Researcher: The target is an archaeal winged helix-turn-helix transcriptional regulator: MSIDGVIRYSDCLINIVMVADAGCENMVTDKVKRELEMLKRHLIILKHVMENEPIGILKLAEETGIPSHKVRYSLRVLEQEGLIAASAPGAVTTERTEAFLRDLDIAIDGLQETVRGLKEIKLER

The starting minibinder is: QKRKPTRKELESIVFLEYGGQGEEGERKAERMLEALKNPDLAQRALDLWETESPEMDAFYKEVLQ

Folding the sequences together gives this model.
Amino acid sequence: MSIDGVIRYSDCLINIVMVADAGCENMVTDKVKRELEMLKRHLIILKHVMENEPIGILKLAEETGIPSHKVRYSLRVLEQEGLIAASAPGAVTTERTEAFLRDLDIAIDGLQETVRGLKEIKLER
Amino acid sequence: QKRKPTRKELESIVFLEYGGQGEEGERKAERMLEALKNPDLAQRALDLWETESPEMDAFYKEVLQ
Repeated sequence: MSIDGVIRYSDCLINIVMVADAGCENMVTDKVKRELEMLKRHLIILKHVMENEPIGILKLAEETGIPSHKVRYSLRVLEQEGLIAASAPGAVTTERTEAFLRDLDIAIDGLQETVRGLKEIKLER
Repeated sequence: QKRKPTRKELESIVFLEYGGQGEEGERKAERMLEALKNPDLAQRALDLWETESPEMDAFYKEVLQ
């Protein structure tokens, strides 16, 4: 699975959550929405590293428009998962990145099915 | 007791910060790594790295002045 396919799937999930949250202000769904936005940010940054490696935090912030402290946090998460590694010229992807991309498609499909299933729960009076 | 940063961790933090910026980035990285030989600055850098905090940008600017 290409990184473009991963980004397309993450955009689909974000669109579903945004539609479901339209006109709704509540704490029950806000946490899920924030976690999905965080996942999208991690994937956008990973995509930029894949395309522009080696690359660092300040350059990534410039290119993505994401504030540098959020880029820094996302790179820390990606490094902890082994999806990027620090090198003297900047962040680079690893062998684990390819394995992650193969599995991510299925994982995102599962998330999409779970979110779609929420609308099937009948809450009527 | 706080965990002490290893030199490898400090290098990773600094390389991730300044990568992809050519000679200016390399110069800043060298200056930052030299400054982080100070154990108090090294500890603060690690602490800030482990949080999602905008204070780290100000920290880097102060160290490199």

Modeller: None of these binders has been made or tested; structures and binding effects alike are predictions.

Researcher: The binder's loop residue Gln21 grazes target Leu58, while Asp57 in helix 4 hydrogen-bonds to target Ser68 and pairs with Arg72. Q21R+D57Q: good idea or bad for binding?

Modeller: Bad; predicted affinity drops sharply, and no reliable pose emerges. Making the binder more positive may clash with this basic surface, but neither mutation can be singled out.

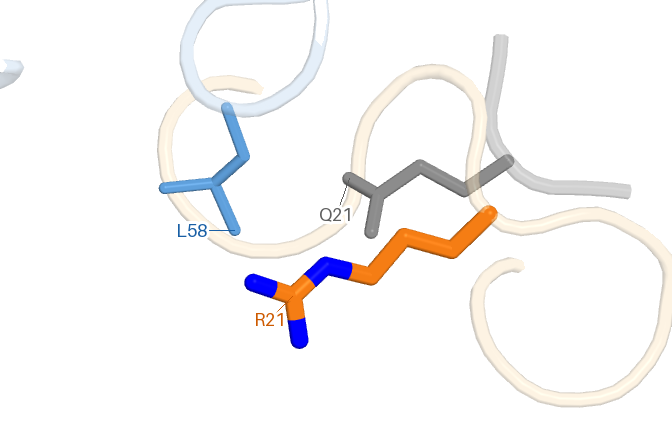
Q21R overlaid on the earlier pose near target Leu58, with the old side chain gray, the new orange and the target blue. Here and below, any dashes link polar atoms that lie close in one sampled model; the text goes by what most predictions agree on, which may be fewer bonds.

Researcher: Phe15 in helix 1 rests against target Ser87 and Ala88. Your verdict on F15K?

Modeller: A predicted help, and it becomes the reference. Lys15 lies along target Ala86 and Ser87, and binder Gly20 gains a backbone hydrogen bond to Ala88. Removing the bulky ring may let the backbones fit better.

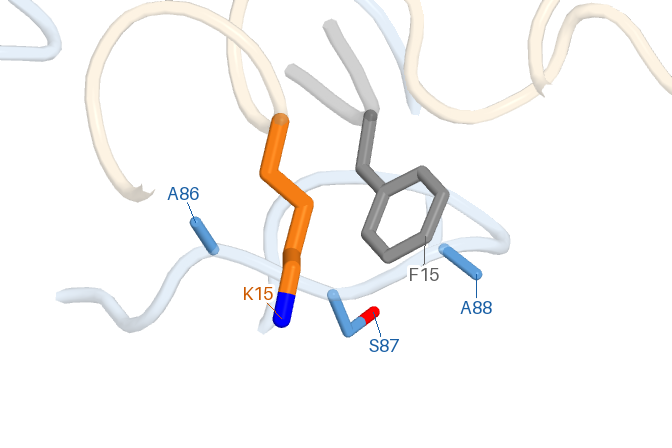
F15K beside target Ala86, Ser87 and Ala88.

Researcher: Ile13 contacts target Arg76; Ala45 in helix 3 has no lasting target contact. Does I13L+A45F leave binding unchanged?

Modeller: No, predicted binding rises, and both carry forward. Leu13 still meets Arg76, and Phe45 stays off the target. Binder Leu16 trades target Leu75 for Glu79 and Ile84, suggesting that helix 1 resettles, though either mutation could be responsible.

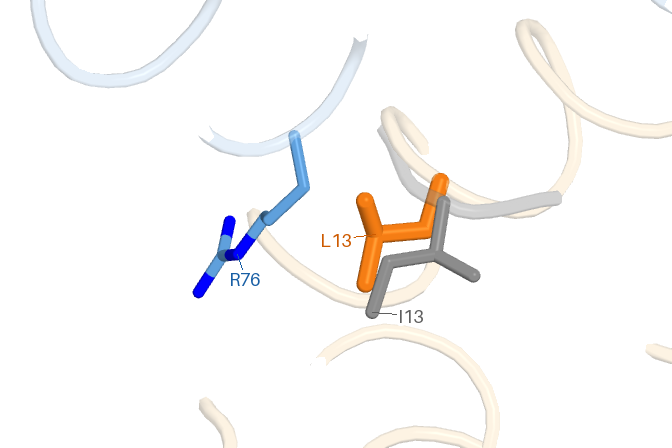
I13L beside target Arg76.

Researcher: Binder Gly19 skims target Gly56 and the stretch from Ser87 to Gly90. Is G19E a poorer binder than the reference?

Modeller: Yes, much poorer in the prediction. Glu19 hydrogen-bonds to the backbone of target Gly90 and Ala91, but binder Gly20 loses its bond to Ala88. This tight loop probably needs glycine's smallness or flexibility.

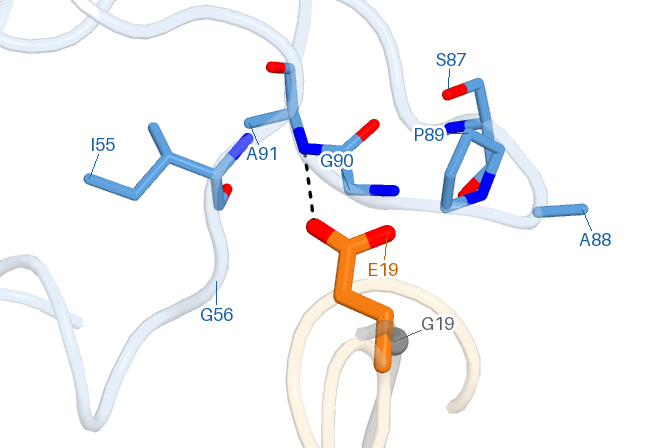
G19E near target Gly56 and Ser87 through Ala91.

Researcher: Leu16 nestles among target Glu79, Ile84, Ala86 and Ala91; Leu46 only brushes Arg76. Is L16E+L46V a good idea?

Modeller: No, modelled affinity falls steeply. Glu16 touches only target Leu75 and Ala86, while Val46 remains peripheral. I suspect the carboxylate, placed in a largely nonpolar pocket beside an acid, though this pair cannot prove it.

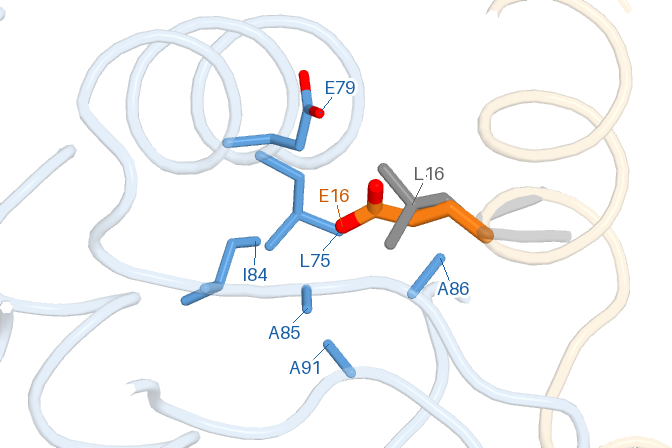
L16E among target Leu75, Glu79, Ile84, Ala86 and Ala91.

Researcher: Glu9 in helix 1 forms a salt bridge with target Arg76. Does E9Q help, hinder or neither?

Modeller: It hinders predicted binding. Gln9 hardly reaches Arg76, and binder Leu16 slips from target Ile84 and Ala91. The charge likely helps position the helix.

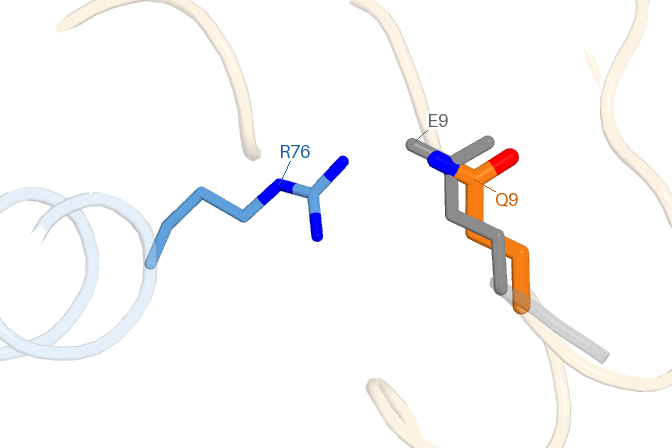
E9Q beside target Arg76.

Researcher: Glu50 in helix 3 also pairs with target Arg76. Is binding unchanged by E50L?

Modeller: No, computed binding goes far down. Leu50 leans on Arg76 without a salt bridge, and the binder loses its Lys15 contact with target Ala88 and its Leu16 contact with Ile84. Whether the lost charge is to blame is unclear.

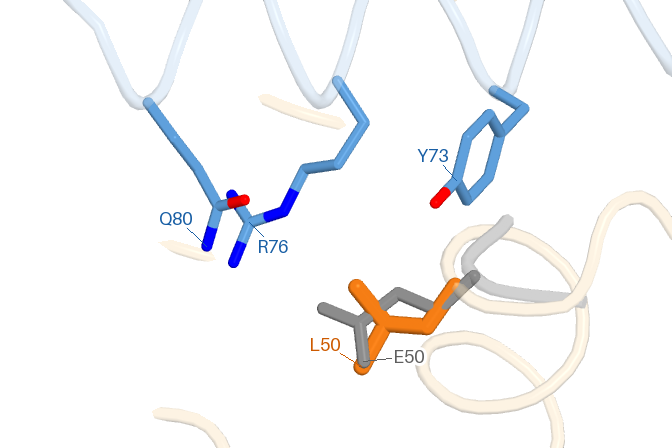
E50L near target Tyr73, Arg76 and Gln80.

Researcher: Lys15 runs along target Ala86 to Ala88, and Glu50 has that Arg76 bridge. Is K15V+E50I poorer than the reference?

Modeller: No, it is predicted to be about equivalent, so the reference stays. Val15 keeps target Ala86 and Ser87, and Ile50 touches Arg76. The bridge seems dispensable here, although valine could be compensating. The contacts don't explain the contrast with E50L.

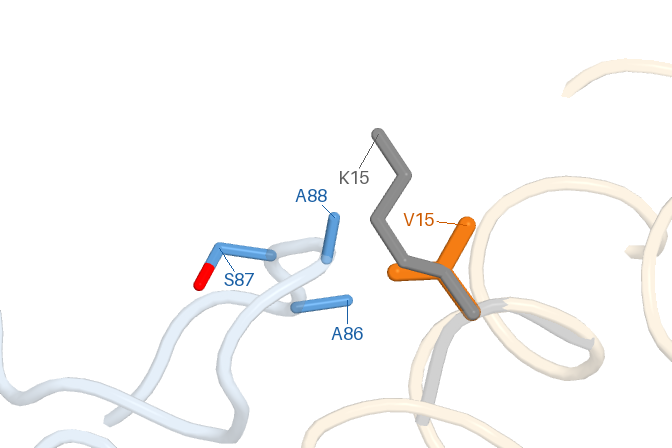
K15V beside target Ala86, Ser87 and Ala88.

Researcher: Binder Pro54, in a loop, sits against target His69. P54Y: good idea or bad?

Modeller: Neither, really; predicted binding holds steady. Tyr54 meets the same histidine, so the larger ring apparently adds little.

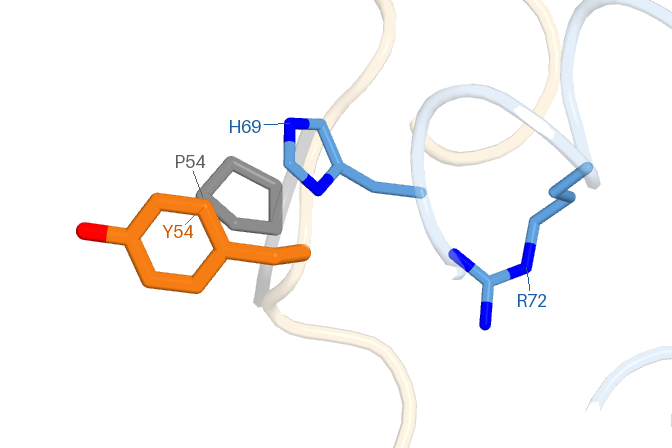
P54Y near target His69 and Arg72.

Researcher: Tyr60 in helix 4 makes no persistent target contact. What is your verdict on Y60E?

Modeller: A help to predicted binding, giving a new reference. Glu60 makes no lasting contact either, so contacts offer no explanation. Extra negative charge may suit this basic target face.

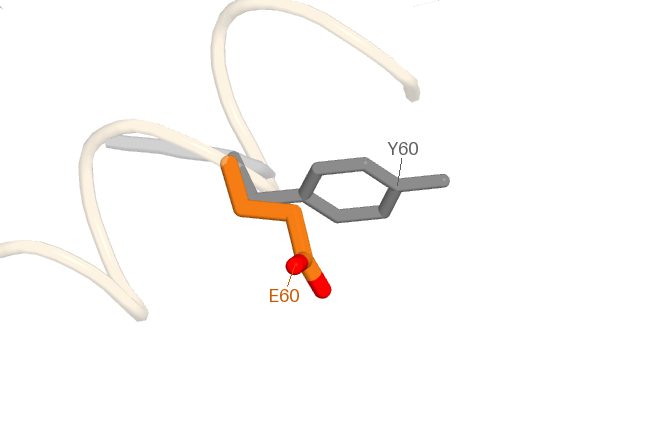
Y60E, with no target residue close enough to draw.

Researcher: Leu46 in helix 3 lightly touches target Arg76. Does L46V alone leave binding unchanged?

Modeller: Yes, essentially, in the prediction. Val46 is just as marginal, which points to L16E as the trouble in the earlier pair.

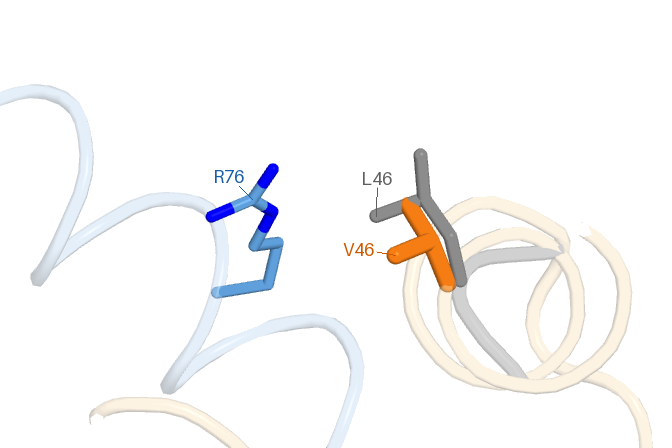
L46V near target Arg76.

Researcher: Glu50 still pairs with target Arg76. Is E50Y a poorer binder than the reference?

Modeller: No, the computed binding is comparable. Tyr50 lies against Arg76 and hydrogen-bonds to target Gln80, and binder Trp49 gains a backbone-mediated bond to Arg76. These may offset the salt bridges lost from both Glu50 and Glu9.

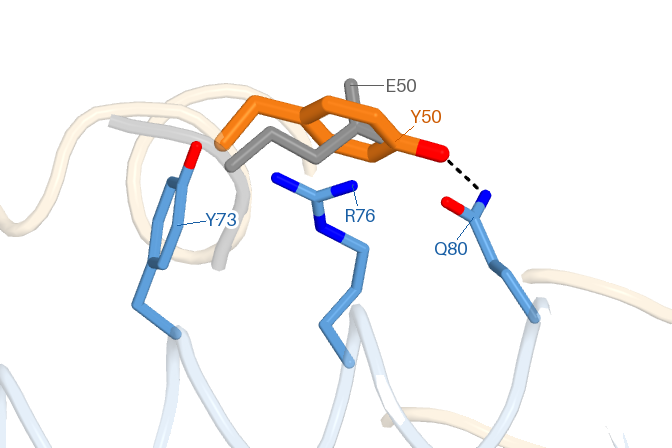
E50Y near target Tyr73, Arg76 and Gln80.

Researcher: Binder loop residue Glu52 pairs with target Arg41 and contacts Tyr73. Is E52S a good idea?

Modeller: A bad one; expected affinity plunges. Ser52 keeps Tyr73 and hydrogen-bonds to Arg76, but the Arg41 bridge disappears, the pose shifts, and binder Glu9 lets go of Arg76. Glu52 probably anchors the binder's orientation.

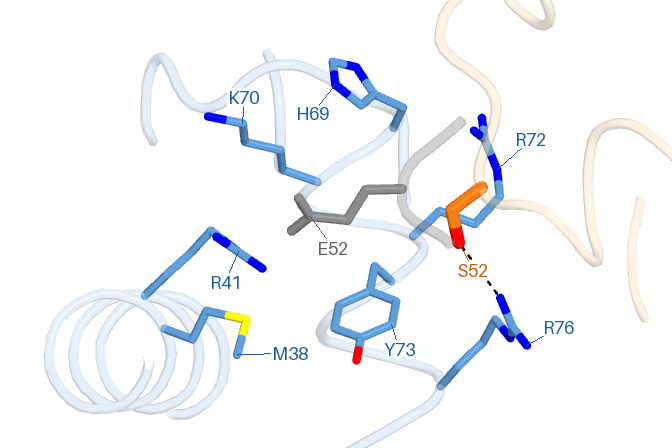
E52S near target Arg41, Tyr73 and Arg76.

Researcher: Glu17 in helix 1 makes a salt bridge to target Arg72. Is E17I a help or a hindrance?

Modeller: A predicted hindrance. Ile17 only grazes target Ile57, and binder Leu16 loses Ile84 and Ala91. Such slight nonpolar contact seems a poor trade for the charge pair.

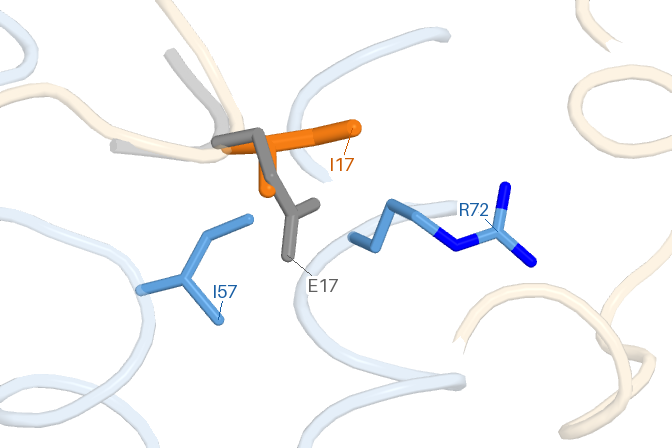
E17I beside target Ile57 and Arg72.

Researcher: Trp49 in helix 3 spans target Ile57, Arg72 and Arg76, and Glu50 pairs with Arg76. Does W49L+E50D leave binding unchanged?

Modeller: No, modelled binding drops heavily. Asp50 keeps the bridge, but Leu49 reaches only Arg72, and binder Glu9 loses Arg76. The missing indole, broad enough to cover both arginines, is the likelier cause, though neither mutation is isolated.

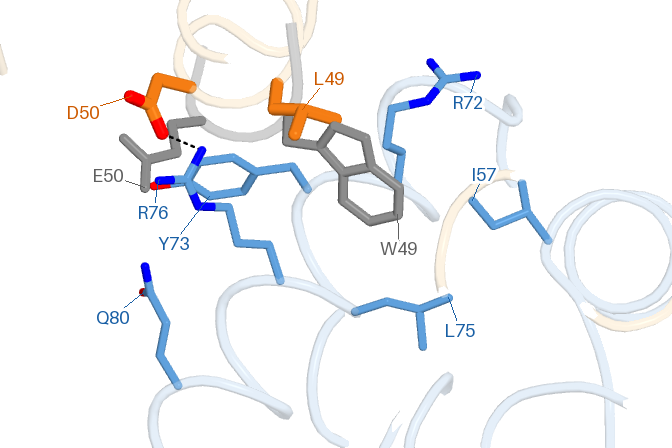
W49L+E50D near target Ile57, Arg72 and Arg76.

Researcher: Ser12 in helix 1 hydrogen-bonds to target Glu79. Is the S12K variant poorer than the reference?

Modeller: No, about equal by prediction. Lys12 forms a salt bridge with Glu79, while binder Lys15 loses target Ala88. One polar link apparently substitutes for another.

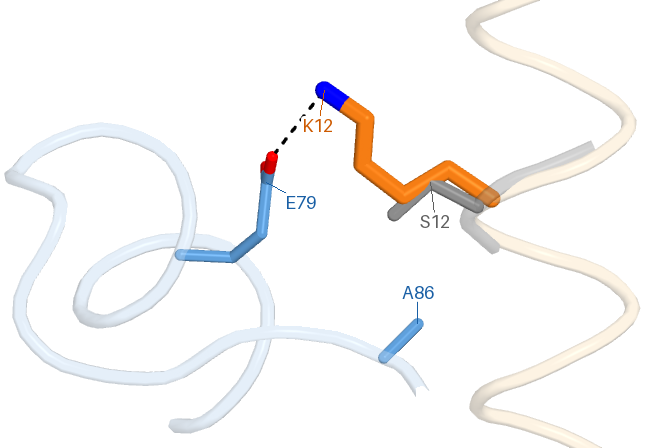
S12K near target Glu79 and Ala86.

Researcher: Glu50 pairs with target Arg76, and Glu52 with Arg41 while touching Tyr73. E50Y+E52Y: good idea or bad?

Modeller: Bad; predicted affinity falls a long way. Tyr50 scarcely meets Arg76, and Tyr52 contacts target Arg72, Tyr73 and Arg76 but not Arg41. The pose shifts, as with E52S. Since E50Y alone is tolerated, losing Glu52 is the probable cause.

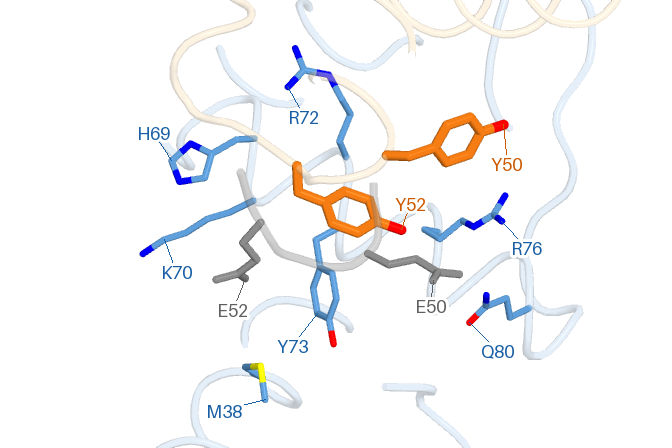
E50Y+E52Y near target Arg72, Tyr73, Arg76 and Gln80.

Researcher: Which design comes out best?

Modeller: The one carrying I13L+F15K+A45F+Y60E, predicted to bind far better than the start, with a confidently modelled interface: QKRKPTRKELESLVKLEYGGQGEEGERKAERMLEALKNPDLAQRFLDLWETESPEMDAFEKEVLQ

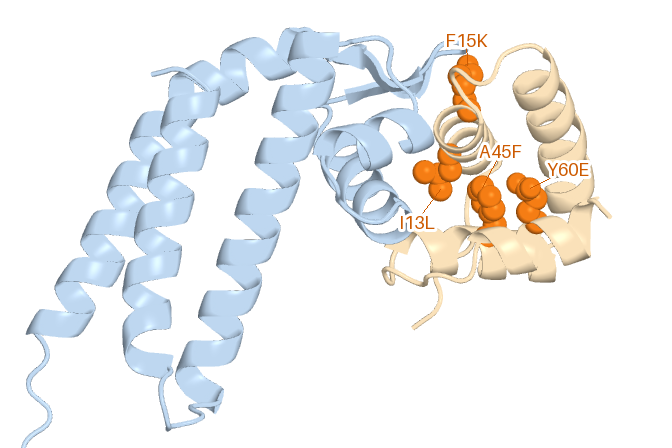
The final complex, with the target pale blue, the binder pale orange and the mutated side chains as orange spheres.

Researcher: What does this target want from a binder?

Modeller: The predictions favor acids facing its arginines: Glu52 for Arg41, Glu17 for Arg72 and Glu9 for Arg76. They also favor nonpolar anchors, with Leu16 against target Ile84, Ala86 and Ala91, and the broad Trp49 across Ile57, Arg72 and Arg76. Gly19 is best kept, apparently letting Gly20 hydrogen-bond to the backbone of target Ala88 and Pro89. Lysine beats phenylalanine at binder position 15, and glutamate beats tyrosine at 60, away from direct contact.

Binder positions 12, 46 and 54 tolerate the mutations tried, without predicted gain. Position 50 is less consistent, accepting tyrosine, and isoleucine alongside K15V, but not leucine. The predictions argue against removing the three anchoring acids, putting charge at 16, shrinking Trp49 or crowding the glycine loop, even when the replacement makes new contacts.